An arginine on a short loop between helices stood out at this site on the bacterial small ribosomal subunit protein bS20, because both chains of the antibody Fv closed around it. All the structures and binding effects described here were computed from modelled interfaces, not measured.

The target sequence was: MANHKQAEKRNRQRIKRRSRNLRHLSTMRTYMKRVRRALAARQLDEAKEALPQAITAIGKAASKGVVHRNTAARYISRLTLAVNGASAD

The starting Fv was: VH: QVQLVQSGAEVKKPGSSVKVSCKASGGSFKDYDYHWVRQAPGQGLEWMGEIDVMFRSADYNQRFKGRVTITADESTSTAYMELSSLRSEDTAVYYCARGTSPRRPGILGIWGQGTLVTVSS VL: DIVMTQTPLSLSVTPGQPASISCRSSQSLVDSIGITALHWYLQKPGQSPQLLIYEISNRASGVPDRFSGSGSGTDFTLKISRVEAEDVGVYYCMQISFSTFTFGQGTKLEIK

Co-folded model of the target and the binder:
Amino acid sequence: MANHKQAEKRNRQRIKRRSRNLRHLSTMRTYMKRVRRALAARQLDEAKEALPQAITAIGKAASKGVVHRNTAARYISRLTLAVNGASAD
Amino acid sequence: QVQLVQSGAEVKKPGSSVKVSCKASGGSFKDYDYHWVRQAPGQGLEWMGEIDVMFRSADYNQRFKGRVTITADESTSTAYMELSSLRSEDTAVYYCARGTSPRRPGILGIWGQGTLVTVSS
Amino acid sequence: DIVMTQTPLSLSVTPGQPASISCRSSQSLVDSIGITALHWYLQKPGQSPQLLIYEISNRASGVPDRFSGSGSGTDFTLKISRVEAEDVGVYYCMQISFSTFTFGQGTKLEIK
């Protein structure tokens, strides 16, 4: 009986973690897309406003283990370069 | 210099799927946005969707909701578009196009030769 | 969704004469910084589309200076100061908004 209750608890925790991880991933992708679409639409003010939000969301996804830290660093670098390069253009 | 070479023409039956490839040459495949645009016979251009290869993030025209999947394979420098549940109205030339600059997405400066997909019973 | 309406849908021009093609959006494309993602493409007979003008008025590489673009808000214009035989084809405007990418229905240019 104890093993059954512990298994149920572990299953509920697993479902919670998966759901949380999917939310973090979804949030990260939303802000990255906002930056990219703002650049495509030549809305440079919007891109500059969205960039720090994307950096925060990417960093949070990395800290939660949803995205590898090397991938997160690459994403942040590329988005930052794109926004800064659009301003210089 | 940079070329986009698409797969050959296809004939499909209604209800089936088609997957068109778009191979990029000239390097830096992952740094660009790739778009799919179709043109039915005698009709205008219709944007289907795009992929940001680096971020593995695709976005779609809602008109195709659920029927279009756009992917990319970095190892072969190839973008793909798959259209499912084909109808006769999907008979068209399908173009891939690449953005001109990583910093200026959505300006489609390089186009593939087009792939005719014919859907008939 | 943004609708792009081109006028005229067809245009027949004597060589050497000017041509003008209008593109109107159902929503404004200009925002706070004055940059607009409105581009023009030309599809010559039997060919893939090619970029002609980007961001309202910038000519793409290799595009002759007889082509010019202008406009703001909802109304945009492509002008050809002196039409040549090689200019035949279908001209498309294209907008990029935060939500979607939309082409106009096209304007066919023919030589009279």

Numbering runs sequentially along each chain and follows no antibody scheme. Antibody residues are marked heavy or light, and all others belong to the target.

That loop arginine, Arg42, belonged to a strongly basic surface along with Lys33, Arg36, Arg37 and Arg78, each paired with an acidic antibody residue. Among these charges lay nonpolar patches around Met32, Tyr75 and Leu79, and from Leu39 to Ala41. Each candidate was made from the baseline, meaning the best design up to that point, and compared with it.

Glycine in place of heavy Arg104, in CDR-H3, made the modelled interaction far weaker. The arginine had formed a salt bridge with Asp89 and lain against Arg42 despite their like charges. With glycine, no reliable binding pose emerged. Losing the side chain and loosening the loop could both have contributed, and the starting design remained the baseline.

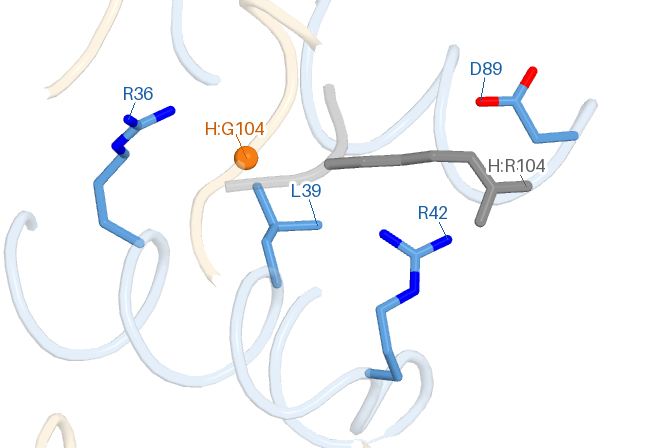
Glycine (orange) in place of heavy Arg104 (gray) is overlaid on the earlier pose, with target Arg36, Leu39, Arg42 and Asp89 in blue. In every panel, a dashed line is a polar contact in that particular model; the description keeps to bonds found in a majority of the models.

With aspartate in place of light Glu55, in CDR-L2, the candidate was predicted to bind more tightly. Glutamate had both pressed against Arg42 and formed a salt bridge with it, whereas aspartate kept only the bridge. Elsewhere, light Ser99 lost its backbone hydrogen bond to Arg37. The shorter acid may have paired with Arg42 with less crowding, though the contacts alone did not explain the gain. This candidate became the baseline.

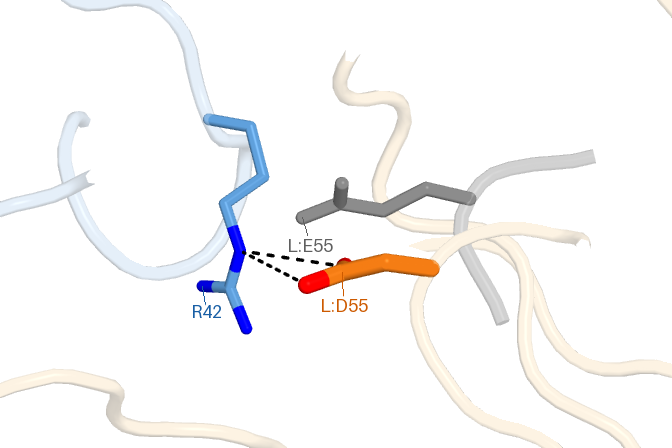
Aspartate in place of light Glu55 is shown with target Arg42.

Glycine in place of heavy Arg104, repeated on this new baseline, again gave much weaker predicted binding. Here the arginine had rested against Asp89 without a salt bridge, still close to Arg42, and the glycine candidate could not be placed with confidence. This suggested that the residue supplied more than an ion pair. The arginine stayed.

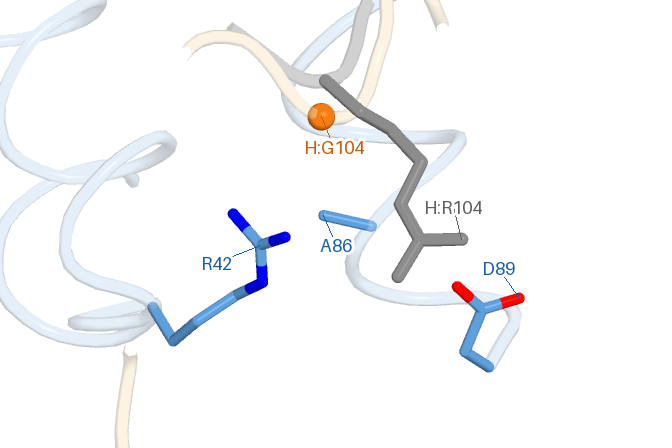
Glycine in place of heavy Arg104 is shown with target Arg42, Ala86 and Asp89.

Aspartate in place of heavy Phe55, in CDR-H2, weakened the modelled interaction greatly. The ring had nestled among Met32, Arg36, Tyr75, Arg78 and Leu79, and without it there was no convincing pose. An acid might look attractive beside arginines, but this patch probably needed a broad nonpolar surface to cover its hydrophobic residues and the arginine stems. The mutation was dropped.

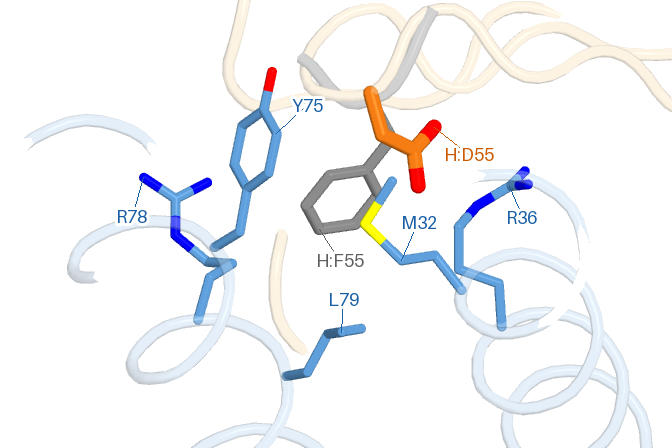
Aspartate in place of heavy Phe55 is overlaid on the earlier pose, among target Met32, Arg36, Tyr75, Arg78 and Leu79.

A candidate with threonine in place of heavy Pro105, in CDR-H3, was predicted to bind far more weakly. Proline had covered Leu39 and Ala40 and made a backbone hydrogen bond to Arg42, while threonine left the binding mode uncertain. Since proline restricts the backbone, it may have held the loop in a shape that fitted this surface. It was retained.

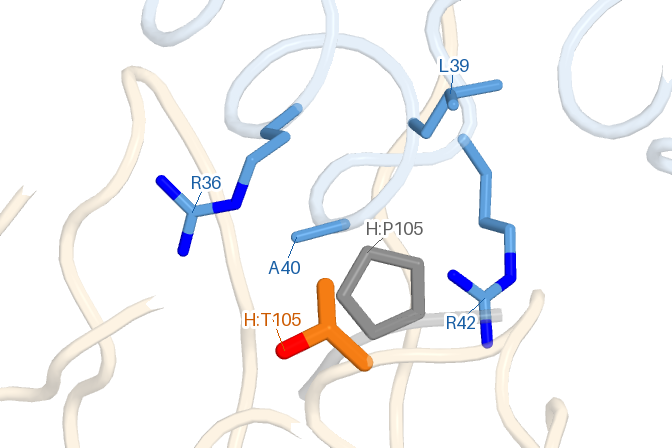
Threonine in place of heavy Pro105 is overlaid on the earlier pose, beside target Arg36, Leu39, Ala40 and Arg42.

Aspartate in place of light Thr100, in CDR-L3, left predicted binding about the same. Both residues only grazed Arg37, so the added charge apparently sat too far out to form a useful pair. The baseline was unchanged.

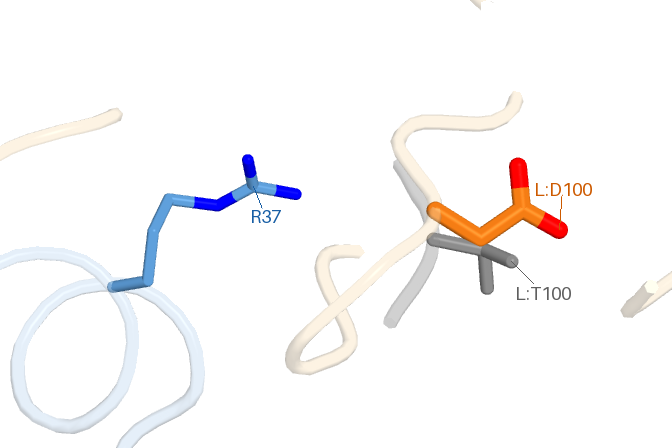
Aspartate in place of light Thr100 is shown with target Arg37.

With tryptophan in place of light Ile96, also in CDR-L3, the modelled interaction became much weaker. Isoleucine had sat directly on Ala40 and Ala41, and the tryptophan candidate had no dependable pose. Alanines let a partner come close to the helix backbone, which likely left too little room for an indole ring. Isoleucine stayed.

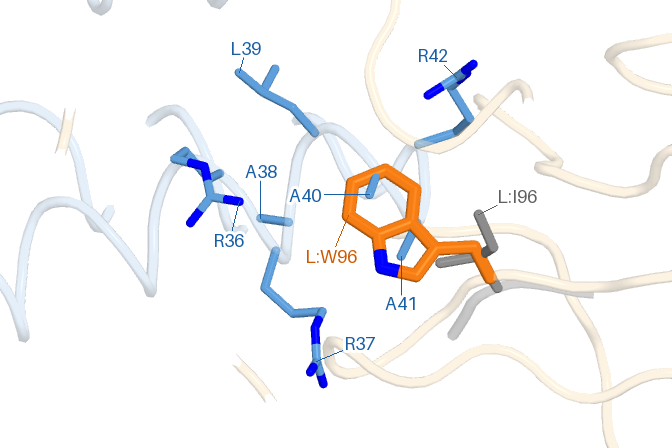
Tryptophan in place of light Ile96 is overlaid on the earlier pose, along target residues Arg36 to Arg42.

Phenylalanine in place of light Ala37, in CDR-L1, sharply reduced the predicted affinity. The alanine methyl group had fitted against Ala41 and Arg42, but with the ring the complex could not be modelled reliably. Crowding at the same closely approached stretch was a plausible cause, and this candidate was set aside.

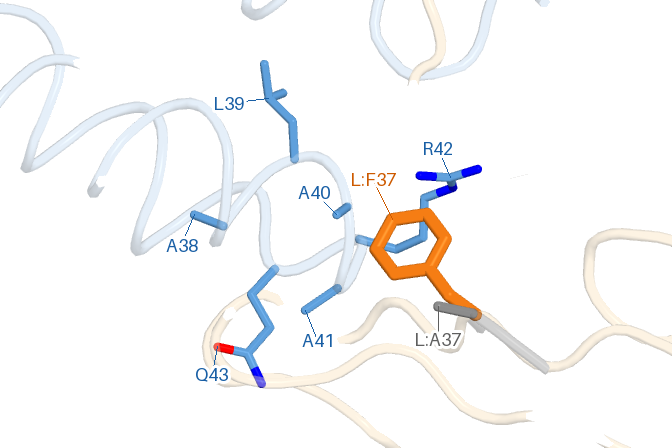
Phenylalanine in place of light Ala37 is overlaid on the earlier pose, along target residues Ala38 to Gln43.

Leucine in place of light Phe98, in CDR-L3, made the modelled interaction stronger. Phenylalanine had leaned on Arg37, Ala38 and Gln43. Leucine exchanged the Arg37 packing for contact with Glu46, while keeping the rest and the backbone hydrogen bond to Arg37.

The other chain adjusted too. Heavy Ser57 met Lys33, and Arg36 gained a backbone hydrogen bond with heavy Pro102 and packing from heavy Pro105, although it lost a salt bridge with heavy Glu50. The smaller side chain may have let the whole Fv settle more comfortably. The mutation was carried forward alongside light Asp55.

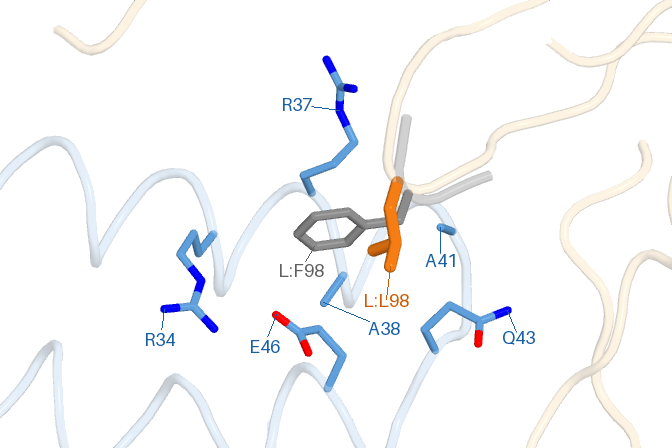
Leucine in place of light Phe98 is shown with target residues including Arg37, Ala38, Gln43 and Glu46.

Lysine in place of heavy Arg104 made little difference to predicted binding. It preserved the Asp89 salt bridge that arginine made in this baseline and avoided the close like charge of Arg42. Light Leu98 picked up packing against Arg37, while heavy Ser57 left Lys33. Taken with the glycine results, this suggested that either long, positive side chain could serve. The baseline kept arginine.

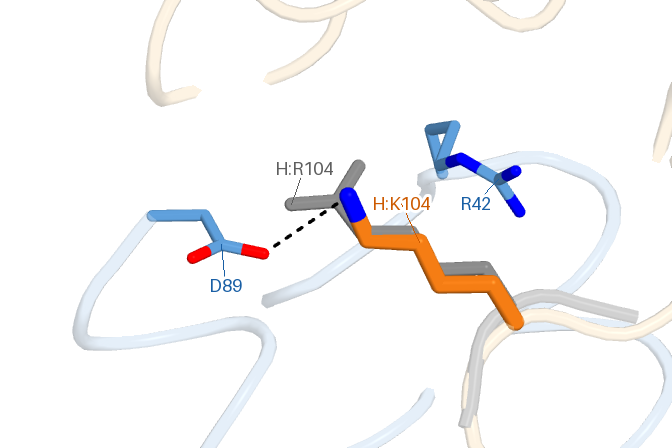
Lysine in place of heavy Arg104 is shown with target Arg42 and Asp89.

With valine in place of light Ser99, in CDR-L3, the modelled interaction held roughly steady. The backbone hydrogen bond to Arg37, present again in this baseline, survived the swap, as might be expected of a main-chain contact. Heavy Ser57 lost touch with Lys33 at no evident cost. Valine was not adopted.

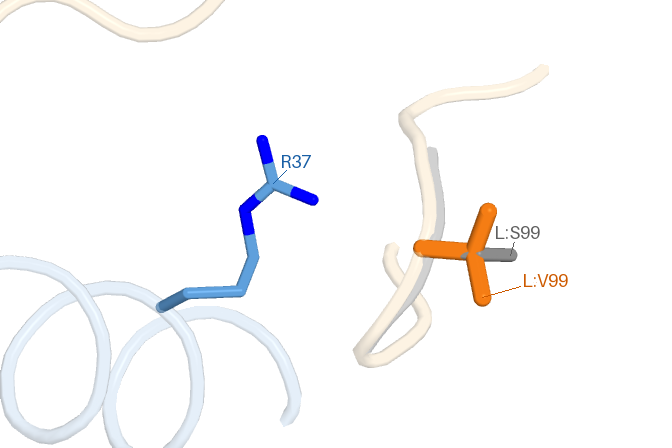
Valine in place of light Ser99 is shown with target Arg37.

Aspartate in place of heavy Ser57, in CDR-H2, gave a candidate predicted to bind more weakly. Serine had simply touched Lys33, whereas aspartate formed salt bridges with Lys33 and Arg36, and the surrounding network shifted. Heavy Glu50 paired with Arg36, and heavy Asp52 took over Arg78 from heavy Asp31. Heavy Pro102 lost its backbone hydrogen bond to Arg36, heavy Pro105 gained one to Arg42, and the charge of heavy Arg104 no longer sat close to Arg42.

Much of that looked favorable, so the contacts gave no simple explanation. Burying another acid near heavy Glu50, heavy Asp52 and heavy Asp59 may have cost more in repulsion and lost hydration than the bridges returned. The mutation was discarded.

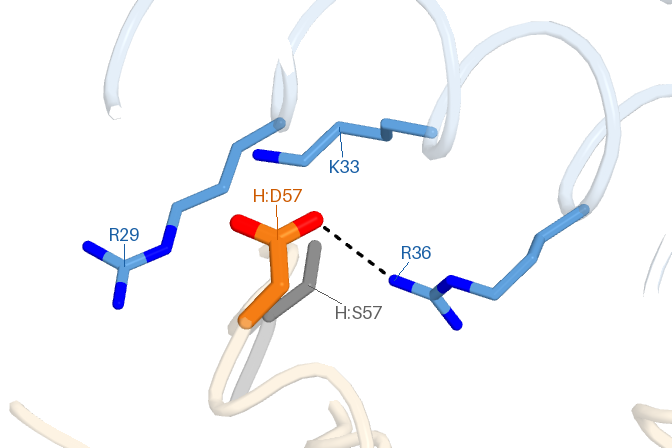
Aspartate in place of heavy Ser57 is shown with target Arg29, Lys33 and Arg36.

Phenylalanine in place of light Ile35, in CDR-L1, left the expected affinity essentially level. The ring maintained contact with Arg42 and also reached Asp89, while light Asp31 met Arg42 and light Leu98 met Arg37. However, heavy Arg104 lost its Asp89 salt bridge and heavy Pro102 its hydrogen bond to Arg36. Gains and losses may have cancelled, and the baseline stood.

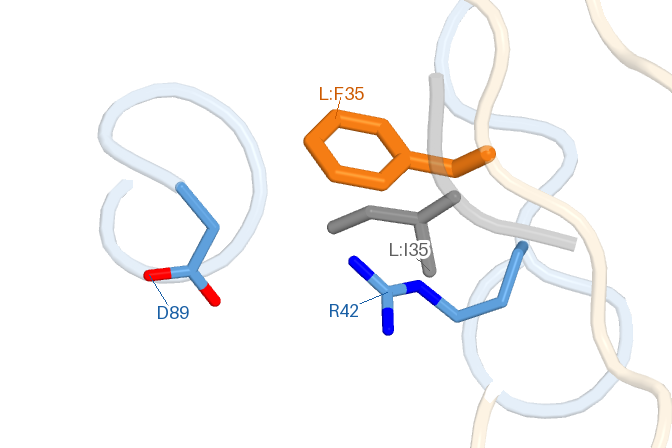
Phenylalanine in place of light Ile35 is shown with target Arg42 and Asp89.

With isoleucine in place of heavy Ser57, the Fv was predicted to bind more tightly. Where serine had reached only Lys33, isoleucine lay across Arg29, Met32, Lys33 and Arg36. Heavy Glu50 gained a salt bridge to Arg37, light Asp31 contacted Gln43, and light Ser32 hydrogen-bonded to Asp45, though heavy Met54 lost its packing against Tyr75.

Set beside the aspartate result, this suggested that the position was better used to cover the methionine and the hydrocarbon stems of the basic residues than to pair with their charged tips. Isoleucine joined the baseline.

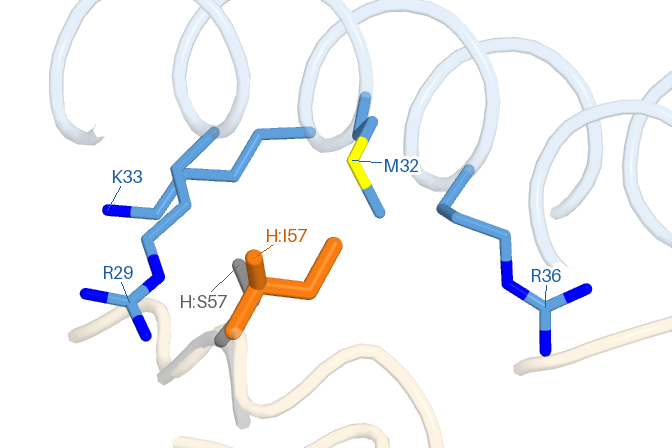
Isoleucine in place of heavy Ser57 is shown with target Arg29, Met32, Lys33 and Arg36.

Asparagine in place of heavy Arg56, next door in CDR-H2, produced no clear change in the modelled interaction. Either residue merely brushed Arg29, so removing the positive charge probably relieved little repulsion. Heavy Met54 lost its backbone hydrogen bond to Tyr75, and the mutation was not kept.

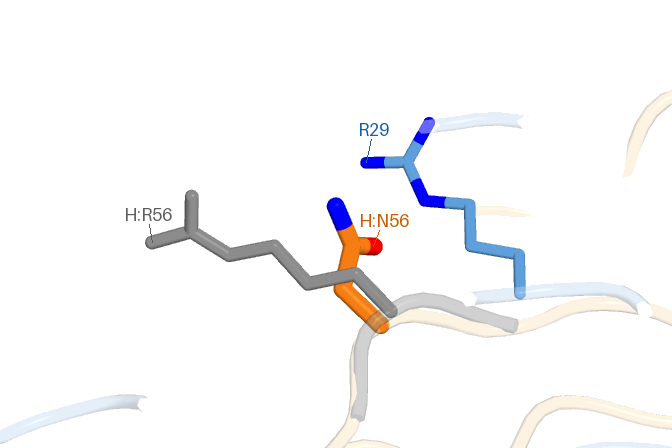
Asparagine in place of heavy Arg56 is shown with target Arg29.

A candidate with glutamine in place of light Leu29, in CDR-L1, was predicted to bind about as tightly as the baseline. A marginal contact with Gln43 became a backbone hydrogen bond, but light Ile33 came away from Leu44 and heavy Met54 from Arg74. The lost packing may have offset the new bond, and leucine remained.

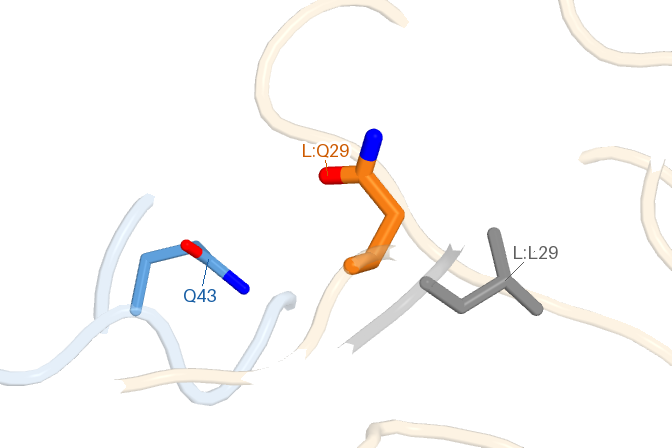
Glutamine in place of light Leu29 is shown with target Gln43.

Leucine in place of light Ile35 had no appreciable effect on predicted binding and was not carried forward. Both isomers rested against Arg42. Together with the phenylalanine candidate, this pointed to a position that accepted several hydrophobic shapes.

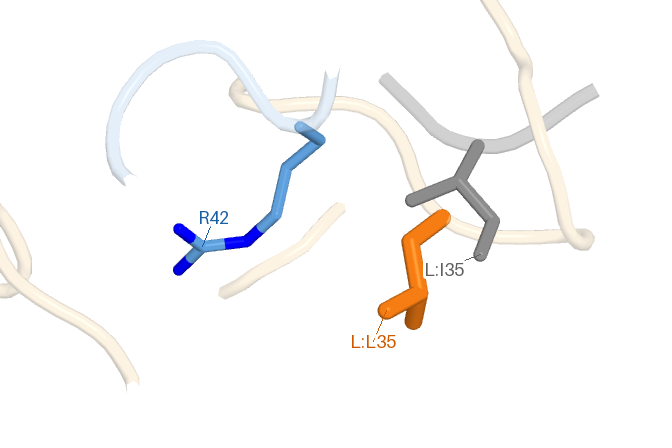
Leucine in place of light Ile35 is shown with target Arg42.

The best design overall combined aspartate in place of light Glu55, leucine in place of light Phe98 and isoleucine in place of heavy Ser57. It was predicted to bind far more tightly than the starting Fv, and its interface was modelled with confidence.

Its sequence was: VH: QVQLVQSGAEVKKPGSSVKVSCKASGGSFKDYDYHWVRQAPGQGLEWMGEIDVMFRIADYNQRFKGRVTITADESTSTAYMELSSLRSEDTAVYYCARGTSPRRPGILGIWGQGTLVTVSS VL: DIVMTQTPLSLSVTPGQPASISCRSSQSLVDSIGITALHWYLQKPGQSPQLLIYDISNRASGVPDRFSGSGSGTDFTLKISRVEAEDVGVYYCMQISLSTFTFGQGTKLEIK

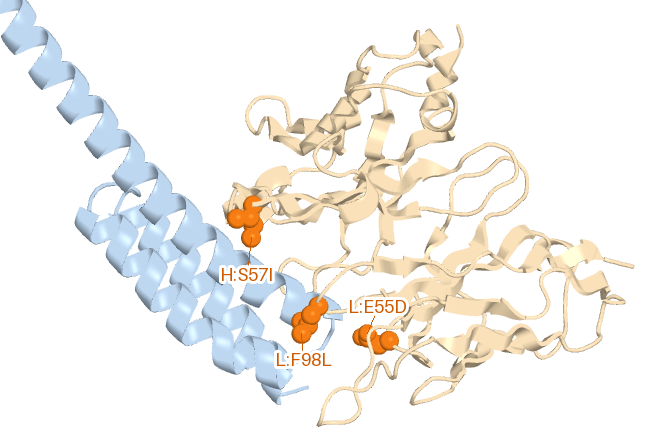
The whole final complex is shown with the target in pale blue, the Fv in pale orange and the side chains that differ from the start as orange spheres.

For this target, the predictions favored well-fitted nonpolar packing surrounded by selected charge pairs. In CDR-H2, that meant an aromatic ring at heavy 55 against Met32, Tyr75 and Leu79, with a branched hydrophobic residue at heavy 57. In CDR-H3, they favored proline at heavy 105 and a long positive side chain, arginine or lysine, at heavy 104. The light chain fared best with a short acid at light 55 facing Arg42, leucine at light 98, and the compact fit of light Ala37 and light Ile96 around Ala40 and Ala41. Heavy Asp31, heavy Glu50, heavy Asp52 and heavy Asp59 supplied further salt bridges, although no candidate tested them directly.

The predictions argued against large rings at light 37 or light 96, glycine at heavy 104, threonine at heavy 105, and acids at heavy 55 or heavy 57. Mutations at the rim, or where the contact ran through the backbone, offered little. Even on so basic a surface, none of the added negative charges strengthened the modelled interaction, and the gains came from adjusting side-chain size and shape.